Scientist: The target is mouse fatty acid-binding protein 5.

Target sequence: ASLKDLEGKWRLMESHGFEEYMKELGVGLALRKMAAMAKPDCIITCDGNNITVKTESTVKTTVFSCNLGEKFDETTADGRKTETVCTFQDGALVQHQQWDGKESTITRKLKDGKMIVECVMNNATCTRVYEKVQ

Starting nanobody, numbered sequentially along the chain: QLQLVESGGGLVQAGGSMRLSCAASGTISDYVMGWHRQAPGKQRELVARIATITTFYDDSVKGRFTISRDNTKNTVYLQMNSLKVEDTAVYYCAAVPLTRGRLDVGGYDYWGQGTQVTVSS

Computed backbone of the complex, before any changes:
Amino acid sequence: ASLKDLEGKWRLMESHGFEEYMKELGVGLALRKMAAMAKPDCIITCDGNNITVKTESTVKTTVFSCNLGEKFDETTADGRKTETVCTFQDGALVQHQQWDGKESTITRKLKDGKMIVECVMNNATCTRVYEKVQ
Amino acid sequence: QLQLVESGGGLVQAGGSMRLSCAASGTISDYVMGWHRQAPGKQRELVARIATITTFYDDSVKGRFTISRDNTKNTVYLQMNSLKVEDTAVYYCAAVPLTRGRLDVGGYDYWGQGTQVTVSS
């Protein structure tokens, strides 16, 4: 699989462990419950080594753009200000975030025609499954 | 109820290789699978774990051990290379549903009986 295989509009179909992951991030109860009900779309576009990831829901929209391997400043949906690097490794887009001496990794990979997103912080993990729109 | 059975342990010389297998009684695709070990006089510790697409390794085994899974055979493997005497332990296969979201030792719901690995110098 290549980075280009992740391009497109993706719709969330399954979510496992998202509240546990958000709790590990320090997200408060009210926001965790609201975010758990959201069914976002994820739009990924690629232009060479430049990627743009847009996450849209009725609650919130976030966007980032970056060049693979280059550190950038990211504001996350939950308000963290992170130093982030995205790389492409073993068929997966790997987004590594660092802030306040903490870190989290979000990995996106195509599997069986679906985009699997696994989020990890410390011992908390989250698996979310997206299907291609149309 | 998921049952887990480890195999492949035994005696091996330092520097050698060994592959452990863990056969599950049912479908493992919705589980995080892990290998843990317990050396004499020590507490059980995580060695490696595998979720749907991501893996984690304890620093003491990184670069030497590889965890993998075959969901069609409901089997998890631990390939152990460049074995050291300090790798001597009982190795346990463990599983926790993805829905639980916790991966520490206390978070695993199902455990096998263990298989002994002894590394001689």
């Amino acid at each position: 699989a290549s980075l280009k295989d992740l391009e497109g509009k993706w719709r969330l179909m399954e979510s496992h462990g998202f509240e546990e992951y958000m709790k590990e991030l320090g997200v408060g109860l009210a926001l965790r419950k609201m975010a758990a009900m959201a069914k976002p779309d994820c739009i990924i576009t690629c232009d060479g080594n430049n990627i743009t990831v847009k996450t849209e829901s009725t609650v919130k929209t976030t966007v980032f753009s970056c060049n693979l391997g280059e550190k950038f400043d990211e504001t996350t949906a939950d308000g963290r200000k992170t130093e982030t690097v995205c790389t492409f490794q073993d068929g997966a887009l790997v987004q590594h975030q660092q802030w306040d001496g903490k870190e989290s990794t979000i990995t996106r990979k195509l599997k069986d025609g679906k985009m699997i997103v696994e989020c990890v912080m410390n011992n908390a993990t989250c698996t979310r499954v997206y299907e291609k729109v149309q | 109820q998921l049952q887990l059975v480890e195999s492949g342990g035994g005696l091996v010389q330092a520097g050698g290789s060994m592959r452990l297998s863990c056969a599950a009684s049912g479908t493992i695709s919705d589980y995080v699978m892990g290998w843990h070990r317990q050396a004499p006089g020590k507490q059980r510790e995580l060695v490696a774990r595998i979720a749907t697409i991501t893996t984690f390794y304890d620093d003491s085994v990184k670069g030497r051990f590889t965890i993998s899974r075959d969901n069609t055979k409901n089997t998890v493997y631990l390939q152990m290379n460049s074995l050291k005497v300090e790798d001597t332990a009982v190795y346990y296969c463990a599983a926790v549903p993805l829905t639980r979201g916790r991966l520490d030792v206390g978070g695993y719901d199902y455990w096998g009986q263990g298989t002994q690995v002894t590394v001689s110098s």

Colleague: Every structure and binding effect here is computed, not measured.

Scientist: What does R49->T do in the binder's CDR2?

Colleague: The variant ranks worse. R49 only brushes target V120, N122 and N123, yet with threonine the binder has no reliable placement. Arginine's reach or charge may help, but such faint contacts don't establish why.

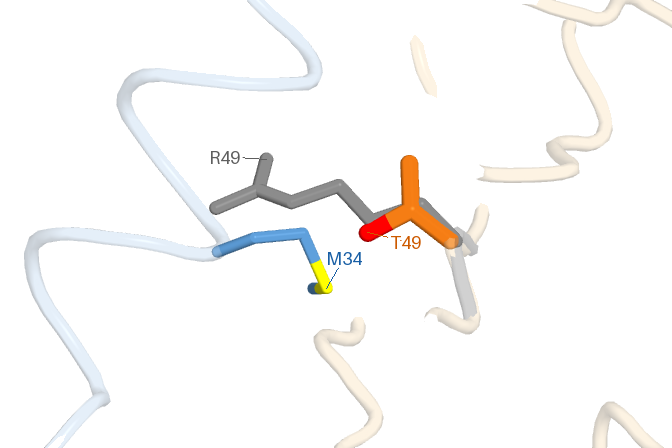
R49->T near target M34, with the old binder overlaid on the new pose, the old side chain gray, the new one orange and target residues blue. In every panel, a dashed line is a polar contact in that particular model; only those that persist from model to model count as bonds in the text.

Scientist: What about T52->H in CDR2 with G101->S in CDR3?

Colleague: The predicted effect is negative. Binder T52 rests against target I116 and hydrogen-bonds to E118 through both backbone and side chain, while binder G101 bonds backbone to backbone with target T125. Larger residues might disturb these close approaches, but the new pose is uncertain and neither edit can be singled out.

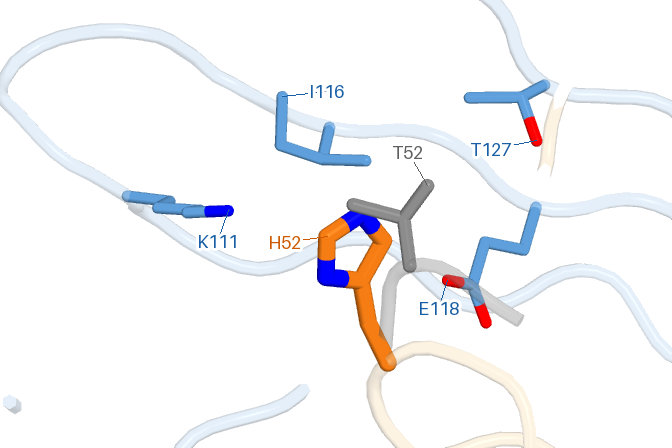
T52->H with target K111, I116, E118 and T127.

Scientist: And A51->Y with I53->E, both in CDR2?

Colleague: Predicted affinity decreases. Binder A51 hardly reaches target E118, whereas I53 lies against target T107, K109, I116 and E118, with its backbone bonded to E118. No dependable pose emerges. Tyrosine may be too bulky, or glutamate may sacrifice nonpolar contact while bringing negative charge near target E118.

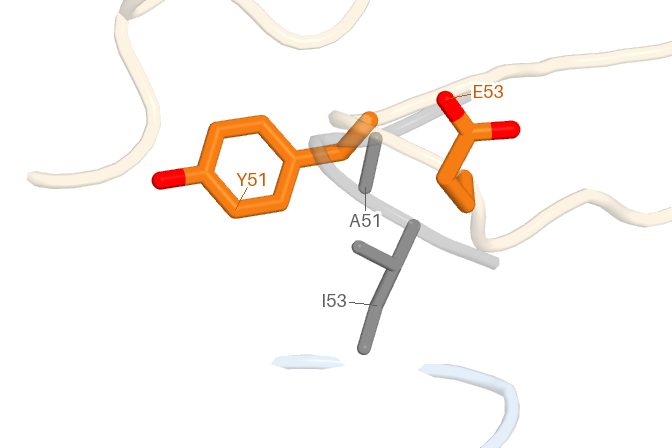
A51->Y and I53->E, with the old binder overlaid on the new pose.

Scientist: How does I53->V fare alongside R100->N in CDR3?

Colleague: It ranks worse, and its placement is unresolved. Valine shortens a side chain lying on the target's strands, and asparagine removes a positive charge that grazes target E20. Either loss could matter.

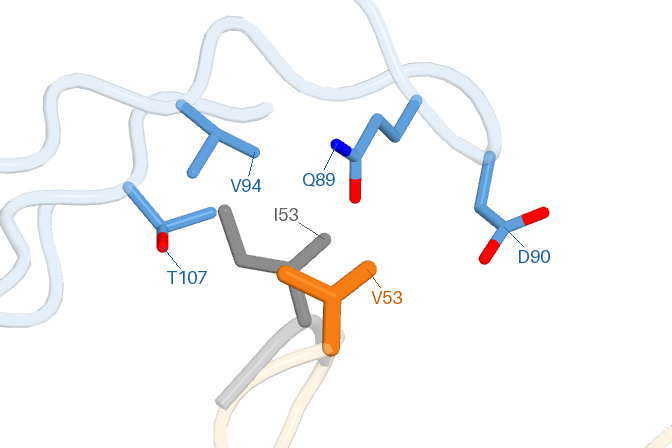
I53->V near target Q89, D90, V94 and T107, with the old binder overlaid on the new pose.

Scientist: What happens with T99->K in CDR3?

Colleague: That edit is predicted to be damaging. Binder T99 sits against target H16, and the lysine variant has no trustworthy pose. A long, charged side chain may fit poorly beside that ring. The starting sequence remains the best design so far.

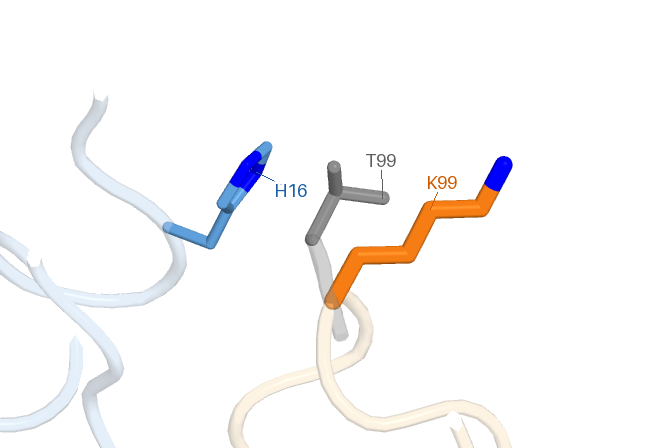
T99->K beside target H16.

Scientist: Suppose A51->L, I53->V and T99->S come together?

Colleague: The variant ranks far better and becomes the best design so far. Binder L51 now leans on target E118 and T125, plausibly filling space that alanine leaves open. V53 trades target T107 for K111 and keeps the other contacts. S99 only skims target H16 and G17, while neighboring binder L98 settles onto target H16 and T127.

The gain comes despite binder T54 losing contact with target T107 and binder D30 nearing the like-charged target E14. Better nonpolar packing is a reasonable explanation, but no edit earns individual credit, and I53->V also appears in a variant that ranks worse.

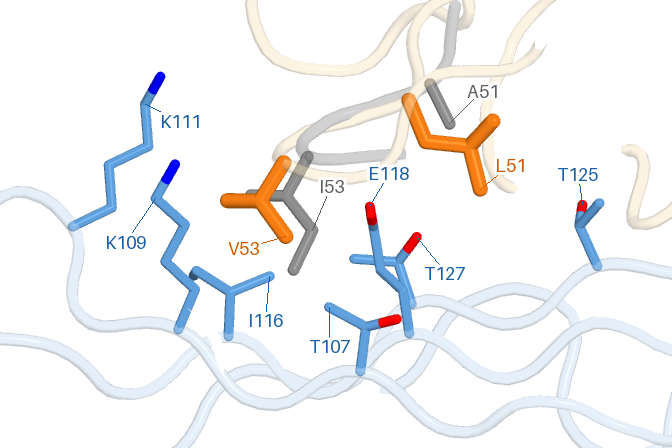
A51->L and I53->V with target T107, K109, K111, I116, E118, T125 and T127.

Scientist: From there, what do R100->K and G107->A do in CDR3?

Colleague: Predicted affinity increases, so both carry forward. Binder K100 grazes target E20 just as arginine does, and position 107 has no lasting target contact before or after. Binder L103 gains contact with target N123. Alanine might restrain the loop, but the edited residues' contacts don't explain the result.

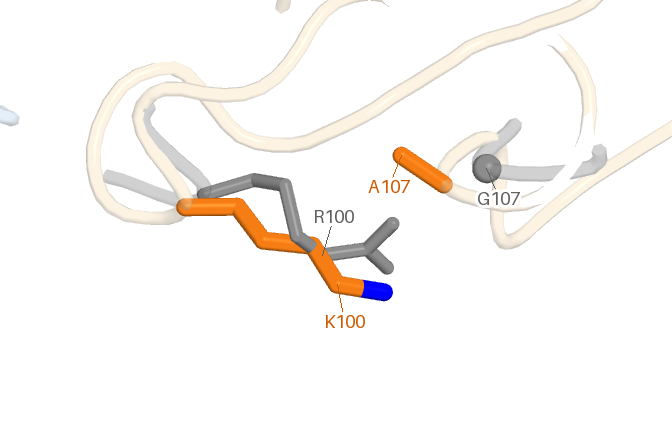
R100->K and G107->A on the binder.

Scientist: Back in CDR2, how about V53->F?

Colleague: It ranks slightly worse, so valine stays. Phenylalanine contacts target T107 instead of K111, retaining K109, I116 and the backbone bond to E118. Binder D104 gains a hydrogen bond to target N123, but binder L98 loses target H16. The site seems to accommodate a ring, perhaps at a small cost to CDR3's fit.

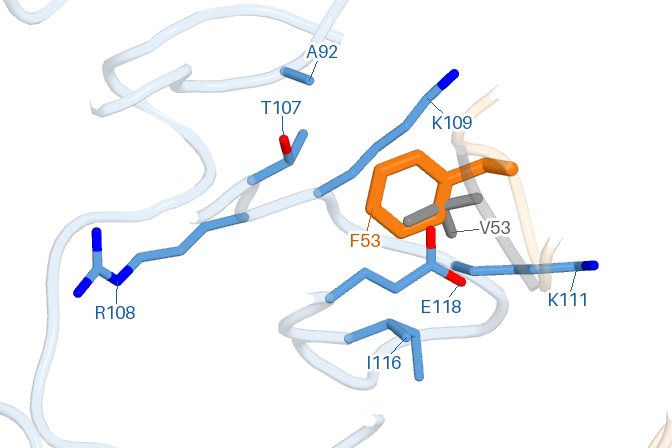
V53->F among target T107, K109, K111, I116 and E118.

Scientist: What follows from L103->Y in CDR3?

Colleague: The variant is predicted to bind far more weakly. Binder L103 lies against target N123 and T125 and bonds backbone to backbone with N123. Tyrosine preserves all that, adding contact with target A124 and a hydrogen bond to the N122 backbone. Elsewhere, binder T54 gains packing against target E118, while binder L98 loses target H16. The larger ring may strain the loop, but the contacts don't account for so large a drop.

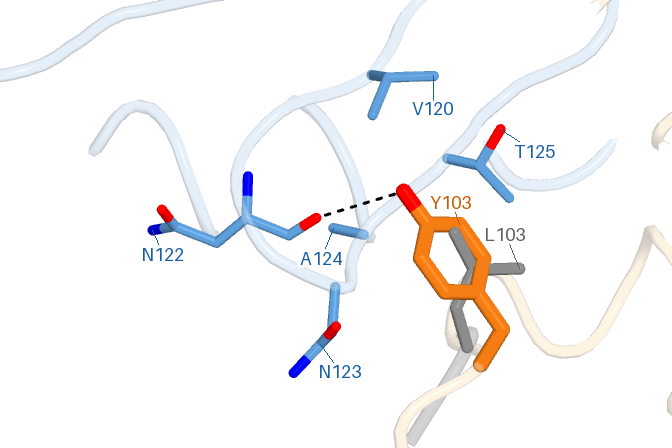
L103->Y with target V120, N122, N123, A124 and T125.

Scientist: And the combination of L51->T, T52->R and L98->Q?

Colleague: Its predicted effect is strongly negative, with no convincing pose. In the best design so far, L51 meets target E118 and T125, T52 hydrogen-bonds to target E118, and L98 covers target H16 and T127. Polar replacements for the leucines could weaken that packing, and arginine could crowd the bonds to E118. Their shares can't be separated.

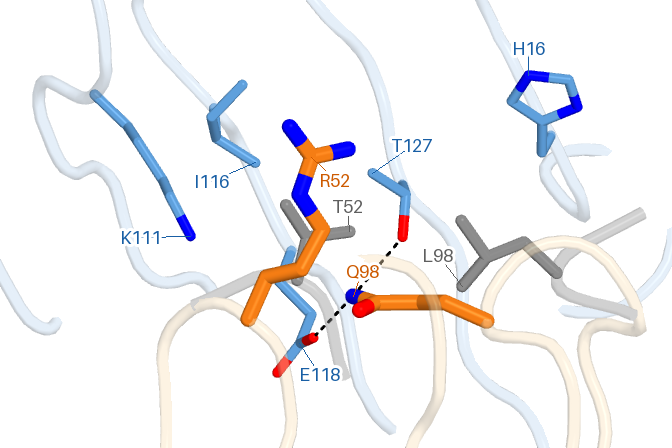
T52->R and L98->Q with target H16, K111, I116, E118 and T127.

Scientist: How does L103->H compare?

Colleague: It ranks worse than the best design so far. Histidine keeps leucine's backbone bond to target N123 and its packing against N123 and T125, so the contacts offer no explanation. Together with the tyrosine result, this suggests that a branched aliphatic shape suits the spot better than a ring with a polar group.

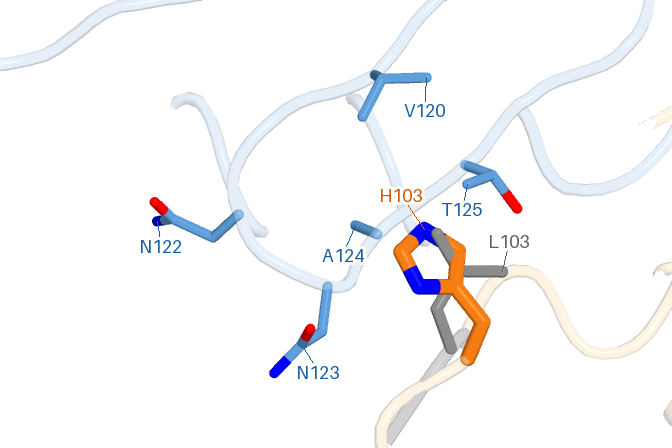
L103->H beside target V120, N122, N123, A124 and T125.

Scientist: What about Y108->W, further along CDR3?

Colleague: That edit is predicted to be advantageous, and it is kept. Neither residue makes a persistent target contact, and binder L103 loses its packing against target N123. Tryptophan may support the loop from within the binder, though that is only a guess.

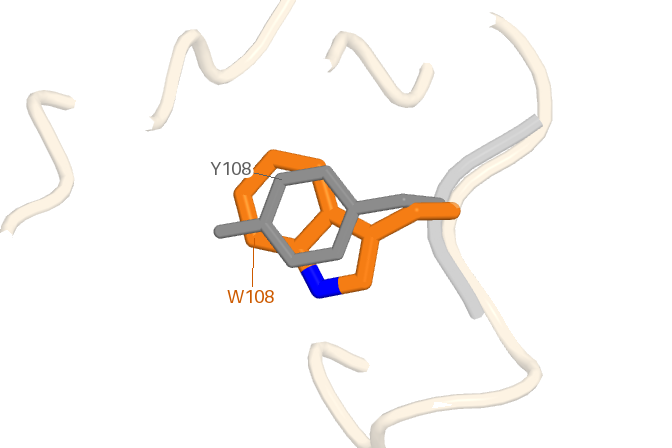
Y108->W on the binder.

Scientist: What do T52->E, G101->N and L103->T do together?

Colleague: Predicted affinity decreases. Binder E52 forms a salt bridge with target K111 and keeps the backbone bond to E118, but gives up threonine's side-chain bond to E118 and packing against K111 and I116. Binder N101 and T103 retain their backbone bonds. N101 adds hydrogen bonds to the backbone of target H16 and T125 and touches G17, while T103 adds bonds to target N123 but loses T125.

Elsewhere, binder R49 bonds to the target N122 backbone and L51 reaches target V120. Binder V53 gains target A92 but loses packing against K111, I116 and E118. The added polar bonds may not repay the lost packing, since polar groups must shed water to form them.

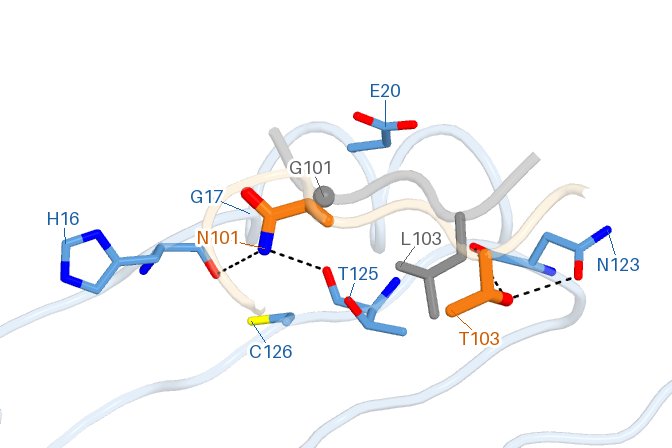
G101->N and L103->T with target H16, G17, E20, N123, T125 and C126.

Scientist: And G101->M alone?

Colleague: It ranks far worse. Glycine's backbone pairs with that of target T125, whereas the methionine variant can't be placed with any certainty. Having no side chain may let glycine approach closely or adopt an unusual bend. The variants carrying serine or asparagine here also rank worse, although they include other edits.

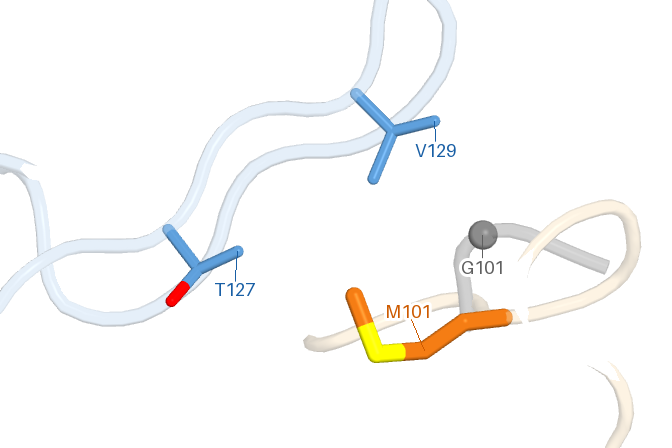
G101->M near target T127 and V129, with the old binder overlaid on the new pose.

Scientist: Which design is best overall?

Colleague: The one carrying A51->L, I53->V, T99->S, R100->K, G107->A and Y108->W. It ranks far better than the start, and its interface is predicted with confidence.

Final sequence: QLQLVESGGGLVQAGGSMRLSCAASGTISDYVMGWHRQAPGKQRELVARILTVTTFYDDSVKGRFTISRDNTKNTVYLQMNSLKVEDTAVYYCAAVPLSKGRLDVGAWDYWGQGTQVTVSS

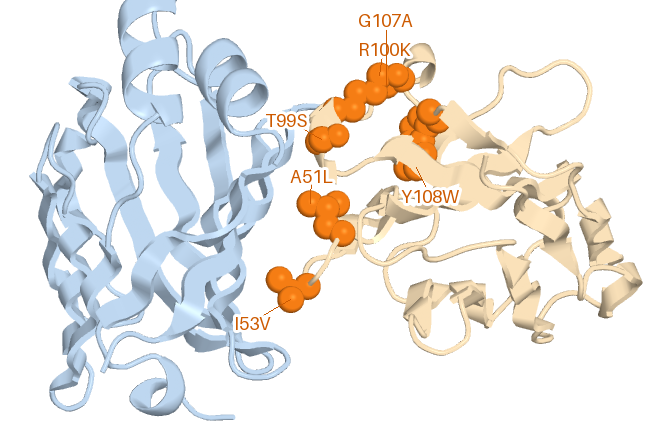
The whole final complex, with the target pale blue, the binder pale orange and side chains that differ from the start as orange spheres.

Scientist: So what does this target want from a binder?

Colleague: The predictions favor a CDR2 centered on target E118. Binder T52 and T54 offer it hydroxyl and backbone hydrogen bonds, while aliphatic L51 and V53 cover the surrounding strand surface, including target K109, K111, I116 and T125.

In CDR3, they favor leucine at 98 against target H16 and T127, a small residue at 99, glycine at 101 paired with the target T125 backbone, and leucine at 103 bonded through its backbone to target N123. Binder R102 forms a salt bridge with E24 on a target helix, and binder D104 rests against target N123, though no variant tests either. Away from the contacts, tryptophan is favored at 108, as is the pairing of K100 with A107.

The predictions disfavor threonine at 49, lysine at 99, methionine at 101, and tyrosine or histidine at 103. Less certainly, because those edits come in combinations, they also discourage charge at 52 or 53 and trading nonpolar packing for extra polar bonds.